A phenylalanine sits in a loop of the target, a Trm112 family protein from a Planctomycetaceae bacterium, just ahead of a proline, an isoleucine and two leucines. This hydrophobic run has acidic residues on either side. The binder is a helical minibinder of 91 residues. Every structure and every effect on binding described here is computed, not measured.

Target sequence: MQTFNYDAVKDLIRCPKTRAPLVYTGNALVCCDPEARLRYPIVDGFPILLVDEATALSREEWATIMSEGGHDPVTGEKSETPASKA

Starting binder: SLKMKILKTIRLLEEEKKTASPKEKKIISEIIGHFETMYFIHMNPPQIPERKQMIRLLKQVKKIYEKVKGIPRLGRIIEEAVRDIEELIAQ

The predicted pose of the binder on its target:
């Protein structure tokens, strides 16, 4: 119900361990670092960006989240711009 | 203002980080990142009453306090942040 404004801050926030970008899943933020694959919980509309609160995702779970968020499911990098891929 | 209190806390943490042990530097950096996230969210708030947003922030700062209260210098910095936000809410 009450969510934070992810789109407004997505370019400003980073994974506290790897400094990689974070993908919003609707209930969590997931680090785009393919080796760390950390998932940070969102509690009462606030992401808990503390490493000891994170959980590591399997590569398969992580890849699915990356792909759904517009990131490369192997590297975690933002997928090609729409103009170059159309 | 809440943004000024968050920025104050970040400044105090950055200063503390300068002389911290490697283990503590890591903890402080994570906490700074969390406060930066709270700052950005505050500058781009969800559509909820301001008082409710401040109560949510207070809850998060209290969670941080519970994690660091055993580290005296960090505990004091975060405790001050708790009091600062409580004062804003009481207005």
């Amino acid at each position: 119900m009450q969510t934070f404004n992810y789109d407004a801050v997505k370019d400003l926030i980073r994974c506290p361990k790897t400094r990689a970008p974070l993908v919003y899943t609707g209930n969590a933020l997931v680090c785009c670092d393919p080796e760390a694959r950390l998932r940070y919980p969102i509690v009462d509309g606030f992401p808990i960006l503390l490493v000891d609160e994170a959980t590591a995702l399997s590569r398969e779970e992580w890849a699915t989240i990356m792909s759904e968020g517009g990131h490369d499911p192997v590297t975690g990098e933002k997928s090609e711009t729409p103009a170059s891929k159309a | 203002s809440l943004k000024m209190k968050i920025l104050k806390t970040i400044r105090l943490l950055e200063e503390e980080k300068k002389t911290a042990s490697p283990k503590e530097k890591k903890i402080i950096s994570e906490i700074i990142g969390h406060f930066e996230t709270m700052y950005f969210i505050h500058m781009n708030p969800p559509q909820i009453p301001e008082r409710k947003q401040m109560i949510r922030l207070l809850k998060q700062v209290k969670k941080i306090y519970e994690k660091v209260k055993g580290i005296p210098r960090l505990g004091r910095i975060i405790e001050e942040a708790v009091r600062d936000i409580e004062e804003l809410i009481a207005q």

Replacements always refer to the binder, and each mutant is made from the current lead and compared with it. The starting design, the initial lead, has no reliably modelled placement on the target, so its residues have no assignable contacts.

The first mutant, L57M+K67L, puts a flexible methionine and an uncharged leucine in helix 3, where neither old residue has a known partner. It is a poorer predicted binder. Its placement is also uncertain, and the two effects cannot be separated.

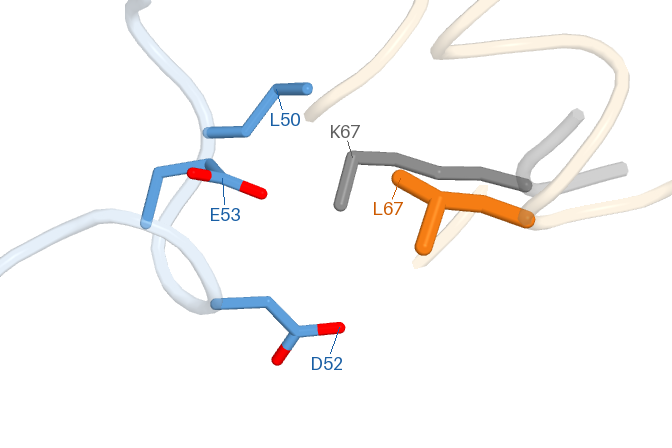
K67L near target L50, D52 and E53, with the old side chain gray, the new one orange and target residues blue. Each close-up shows one of several predicted models, with close polar atoms joined by dashes; the text goes by what most predictions agree on, which may be fewer bonds.

E30Y+Q60E removes a negative charge from helix 2 and adds one to helix 3, at positions with no established contacts. The modelled interface deteriorates. No dependable pose shows whether the new ring or the relocated charge is responsible.

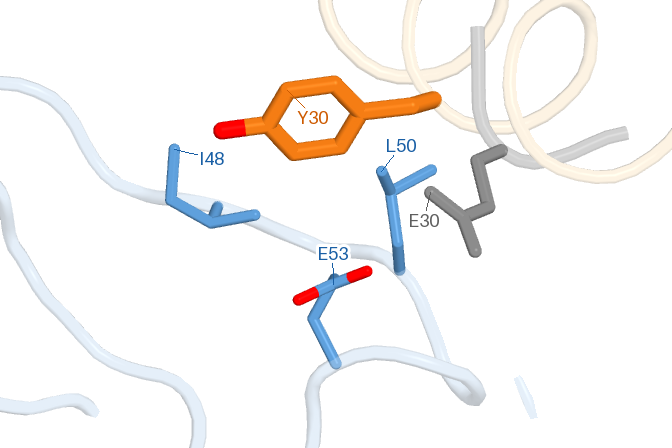
E30Y with target I48, L50 and E53, the old binder overlaid on the new pose.

E30D+R56D shortens the same glutamate and reverses the charge of an unplaced arginine in helix 3. This mutant is predicted to bind more weakly. Aspartate is a poor helix former, a possible cost at both positions.

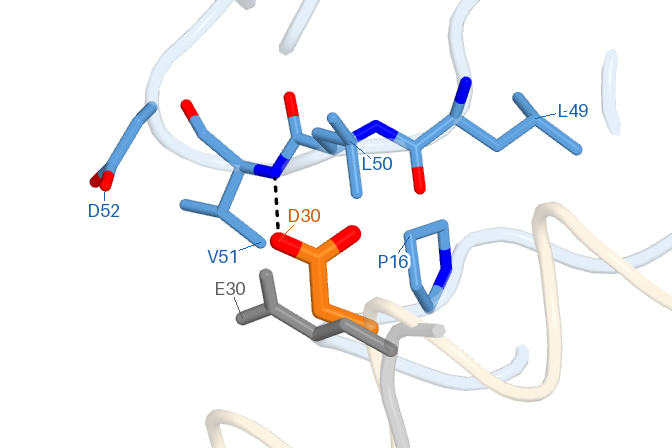
E30D beside target P16, L49, L50, V51 and D52.

Q60V+K63P replaces two polar helix 3 residues whose partners are undefined. By the model, binding becomes less likely. The docking stays unresolved, but proline lacks the backbone NH that a helix needs and may distort this one.

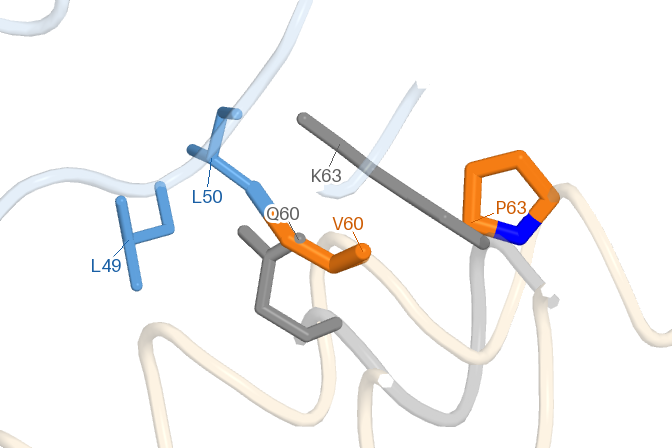
Q60V+K63P with target L49 and L50, the old binder superposed on the new pose.

E30L+F40L puts leucines in helix 2 in place of an acid and an aromatic ring, neither with known contacts. The result is a poorer predicted binder. Lost charge or lost ring surface could matter, and no trustworthy pose distinguishes them.

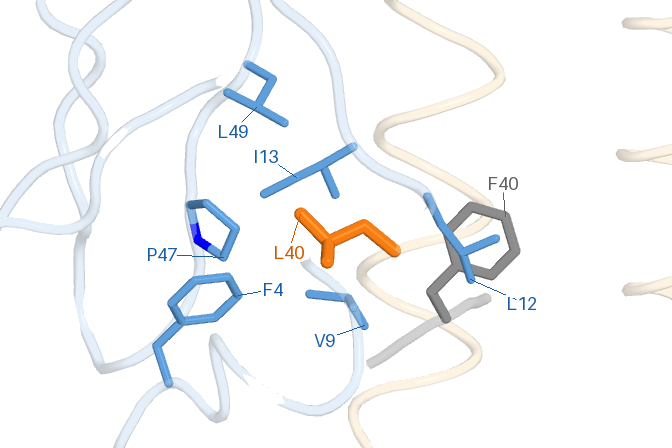
F40L among target F4, V9, L12, I13, P47 and L49.

R56Y exchanges the helix 3 arginine, with no assigned partner, for a neutral aromatic residue. Predicted binding is about the same, and the current lead is kept. The positive charge seems dispensable in this poorly docked background.

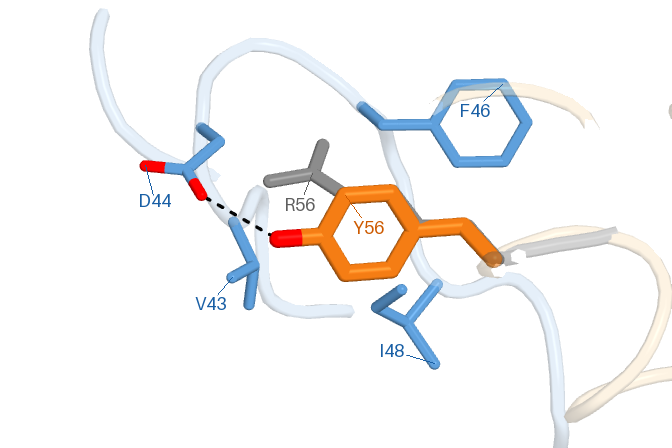
R56Y with target V43, D44, F46 and I48, the old binder overlaid on the new pose.

I41V+K63V introduces valine into helices 2 and 3, at positions without defined contacts. The modelled interface deteriorates, and placement remains doubtful. Valine branches close to the backbone and suits a helix less well than lysine, which may contribute.

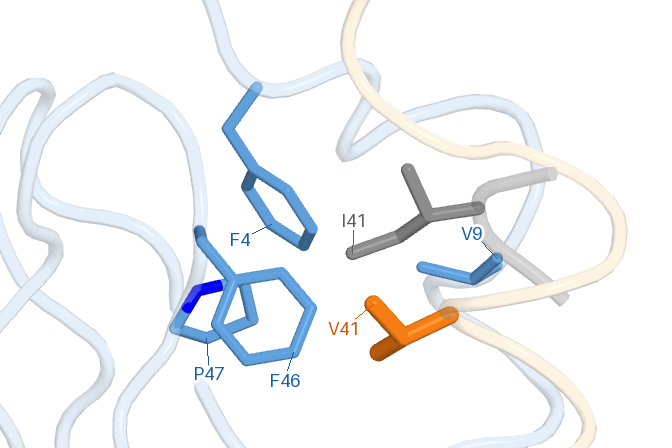
I41V near target F4, V9, F46 and P47.

K59Y swaps a helix 3 lysine with no known partner for tyrosine. The model finds the mutant about as likely to bind, so the current lead stays. The ring gains no contact that can be trusted.

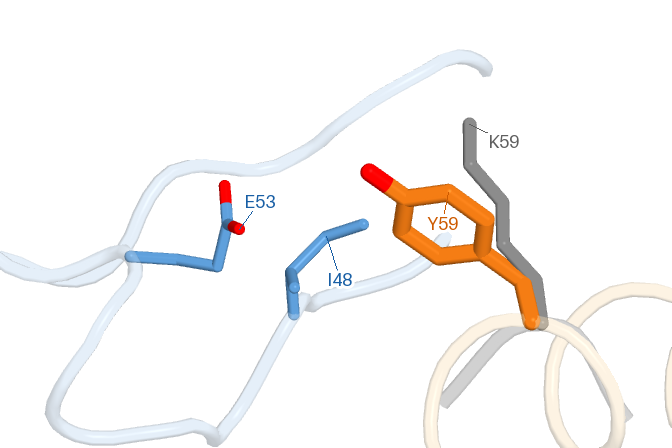
K59Y with target I48 and E53, the old binder superposed on the new pose.

E30W places the largest side chain at the unassigned helix 2 glutamate. Binding is predicted to be weaker, again without a settled pose. Every mutant altering E30 so far has lost ground, suggesting that glutamate's length and charge together are useful.

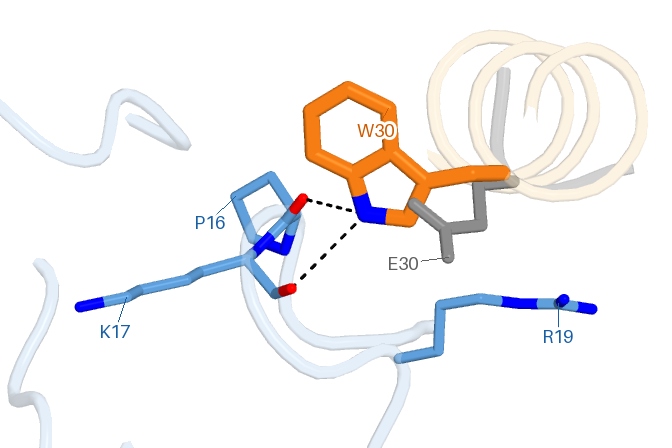
E30W with target P16, K17 and R19, the old binder overlaid on the new pose.

P46Y replaces a proline in the binder's loop after helix 2, where contacts are undetermined. The mutant is less likely to bind, by the model. Proline restricts the backbone, so its removal may loosen the loop.

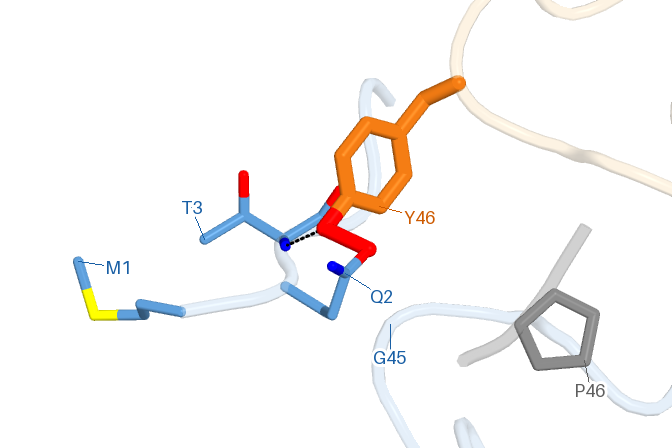
P46Y with target M1, Q2, T3 and G45, the old binder superposed on the new pose.

P46T puts a small polar residue at the same unplaced proline. It is a poorer predicted binder. That two such different side chains both lose points to the proline itself, though neither mutant docks clearly enough to confirm this.

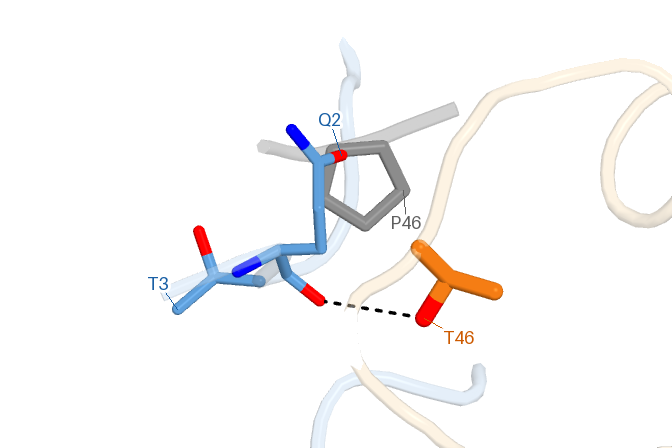
P46T beside target Q2 and T3.

T37R turns a compact helix 2 residue with no established partner into a long, charged one. The modelled interface deteriorates. Arginine may need more room or more water than this position offers, but no reliable contacts test that idea.

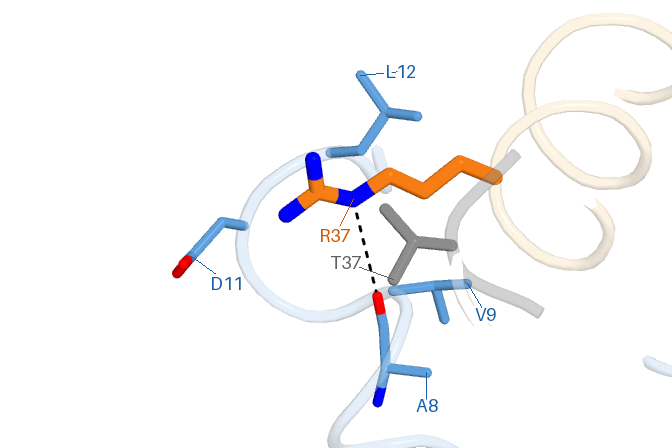
T37R with target A8, V9, D11 and L12, the old binder overlaid on the new pose.

H34R replaces a helix 2 histidine, also without assigned contacts, with arginine. Weaker binding is predicted. The placement is still ambiguous, and either the lost ring or the added charge could be the cause.

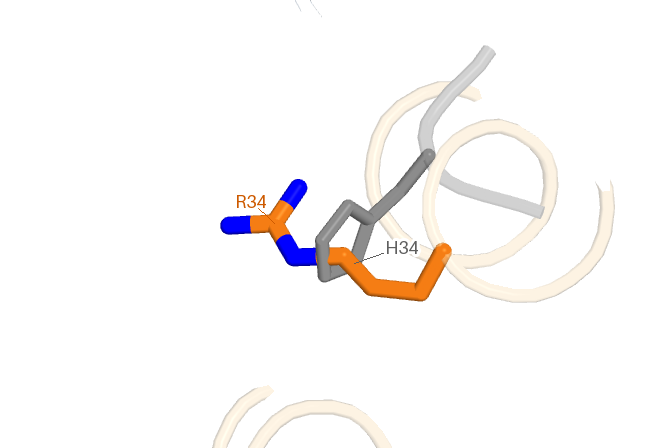
H34R, the old binder superposed on the new pose, with no target residue close enough to draw.

F40M+N44Q trades a ring for a flexible chain and lengthens an amide, at helix 2 positions with unknown partners. This pair makes binding less likely in the model. Both mutants lacking binder F40 fare worse, but neither isolates it.

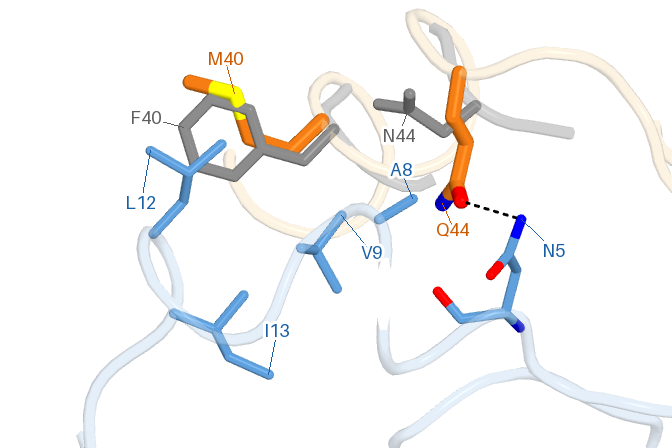
F40M+N44Q near target N5, A8, V9, L12 and I13.

H34V gives the unplaced histidine's position a small hydrophobic side chain. The mutant is predicted to bind more weakly. Its contacts are unresolved, but valine and arginine both lack a flat ring, which may be their shared shortcoming.

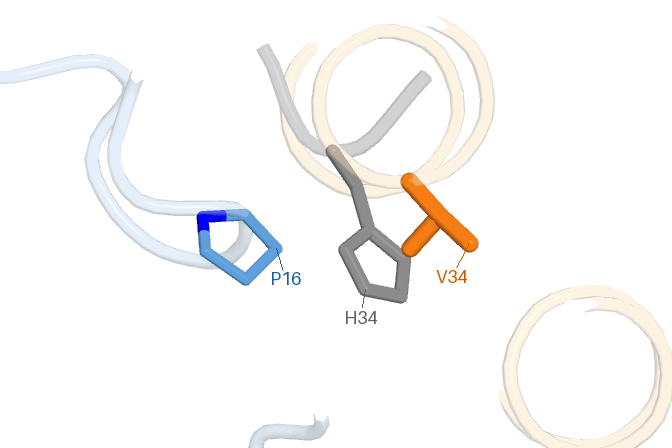
H34V with target P16, the old binder overlaid on the new pose.

E30F substitutes a nonpolar ring for the helix 2 glutamate, whose partners remain undefined. The modelled interface deteriorates. No firm pose explains why, although the result matches E30W and again suggests a preference for glutamate.

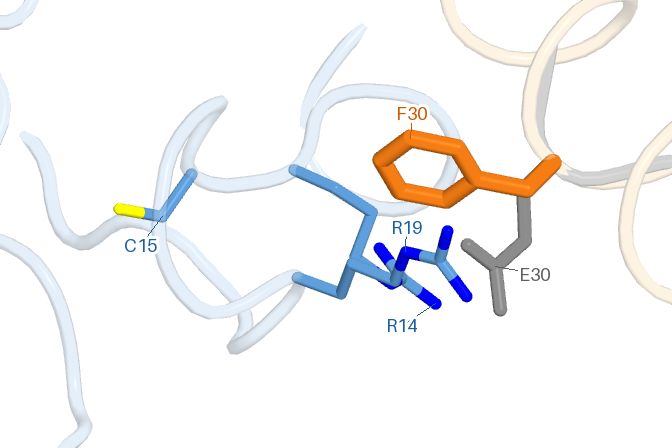
E30F with target R14, C15 and R19, the old binder superposed on the new pose.

I41V, now on its own, trims a methyl group from a helix 2 residue with no known contacts. Predicted binding hardly changes, and the current lead is retained. The earlier loss with I41V+K63V therefore probably comes from K63V or from the combination.

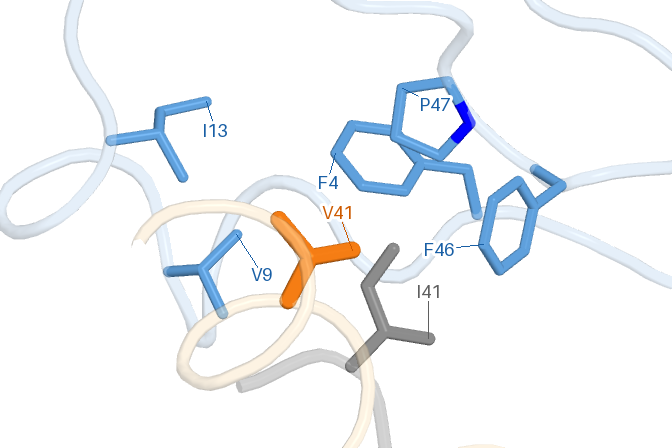
I41V among target F4, V9, I13, F46 and P47.

P45M+Q53F places methionine in the binder's loop and phenylalanine in helix 3, replacing residues with no assignable contacts. The modelled interface improves greatly, and this mutant becomes the current lead. The binder now has a well-defined pose. Its M45 lies against target F4, N5 and V9, while its F53 rests on target F46, the loop phenylalanine. Methionine can bend to fit an uneven nonpolar surface, and two phenyl rings can shield each other from water. Anchoring on these separate patches plausibly fixes the orientation, although neither replacement is tested alone and the credit belongs to the pair.

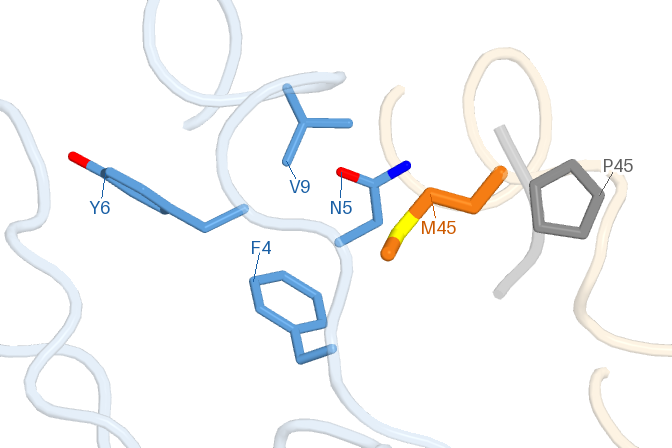
P45M beside target F4, N5, Y6 and V9.

H34F replaces the helix 2 histidine, which in the current lead contacts target L49. The mutant is predicted to bind more tightly and takes over as the current lead. Binder F34 keeps the L49 contact and also reaches target L50. Elsewhere, binder S29 gains a hydrogen bond to target R19, and binder K63 no longer packs against target E53. Phenylalanine keeps a flat ring but has no polar nitrogens to bury, which probably suits the leucines. That fits the losses with charged arginine and smaller valine, though those were tested in the starting background.

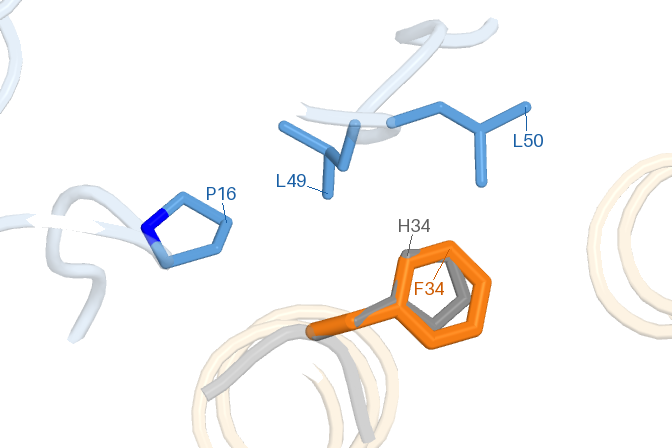
H34F with target P16, L49 and L50.

The best design overall carries P45M+Q53F+H34F. It is a far better predicted binder than the starting design, and its interface is modelled with confidence.

Final binder: SLKMKILKTIRLLEEEKKTASPKEKKIISEIIGFFETMYFIHMNMPQIPERKFMIRLLKQVKKIYEKVKGIPRLGRIIEEAVRDIEELIAQ

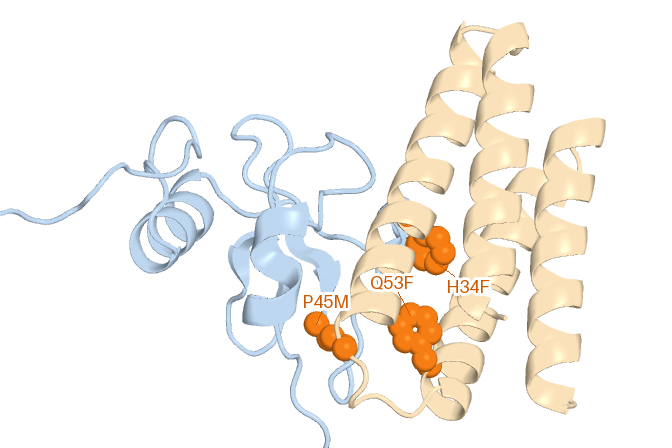
The whole final complex, target pale blue and binder pale orange, with side chains that differ from the start as orange spheres.

For this target, the predictions favor hydrophobic coverage of two patches. On the stretch from target F46 to L50, binder F53, M38 and R56 meet F46, while aromatic F34 covers L49 and L50, with binder I64 also against L50. Near the target's N terminus, flexible nonpolar M45 covers F4, N5 and V9. Binder I41 bridges target F4 and P47, binder F40 meets target L12, and binder N44 meets target V9.

Polar side chains complete the modelled interface. Binder T37 hydrogen bonds to the backbone of target R14 while packing against I13 and L49. Binder Q60 bonds to the backbone of target P47 and L49, and binder S29 to target R19. Binder K63 and K67 form salt bridges with target E53 and D52, respectively, and binder E30 lies against target K17 and V51. These roles argue for keeping a compact hydroxyl at position 37, an amide at 60, positive charges at 63 and 67, and glutamate at 30.

The predictions disfavor large aromatics at binder position 30, arginine or valine at 34, arginine at 37, and loss of binder P46. Mutants altering binder F40, Q60, K63 or K67 also lose, but only as paired replacements. All these cautions come from a background without a reliable pose, so they are less secure than the preference for nonpolar packing on the two patches.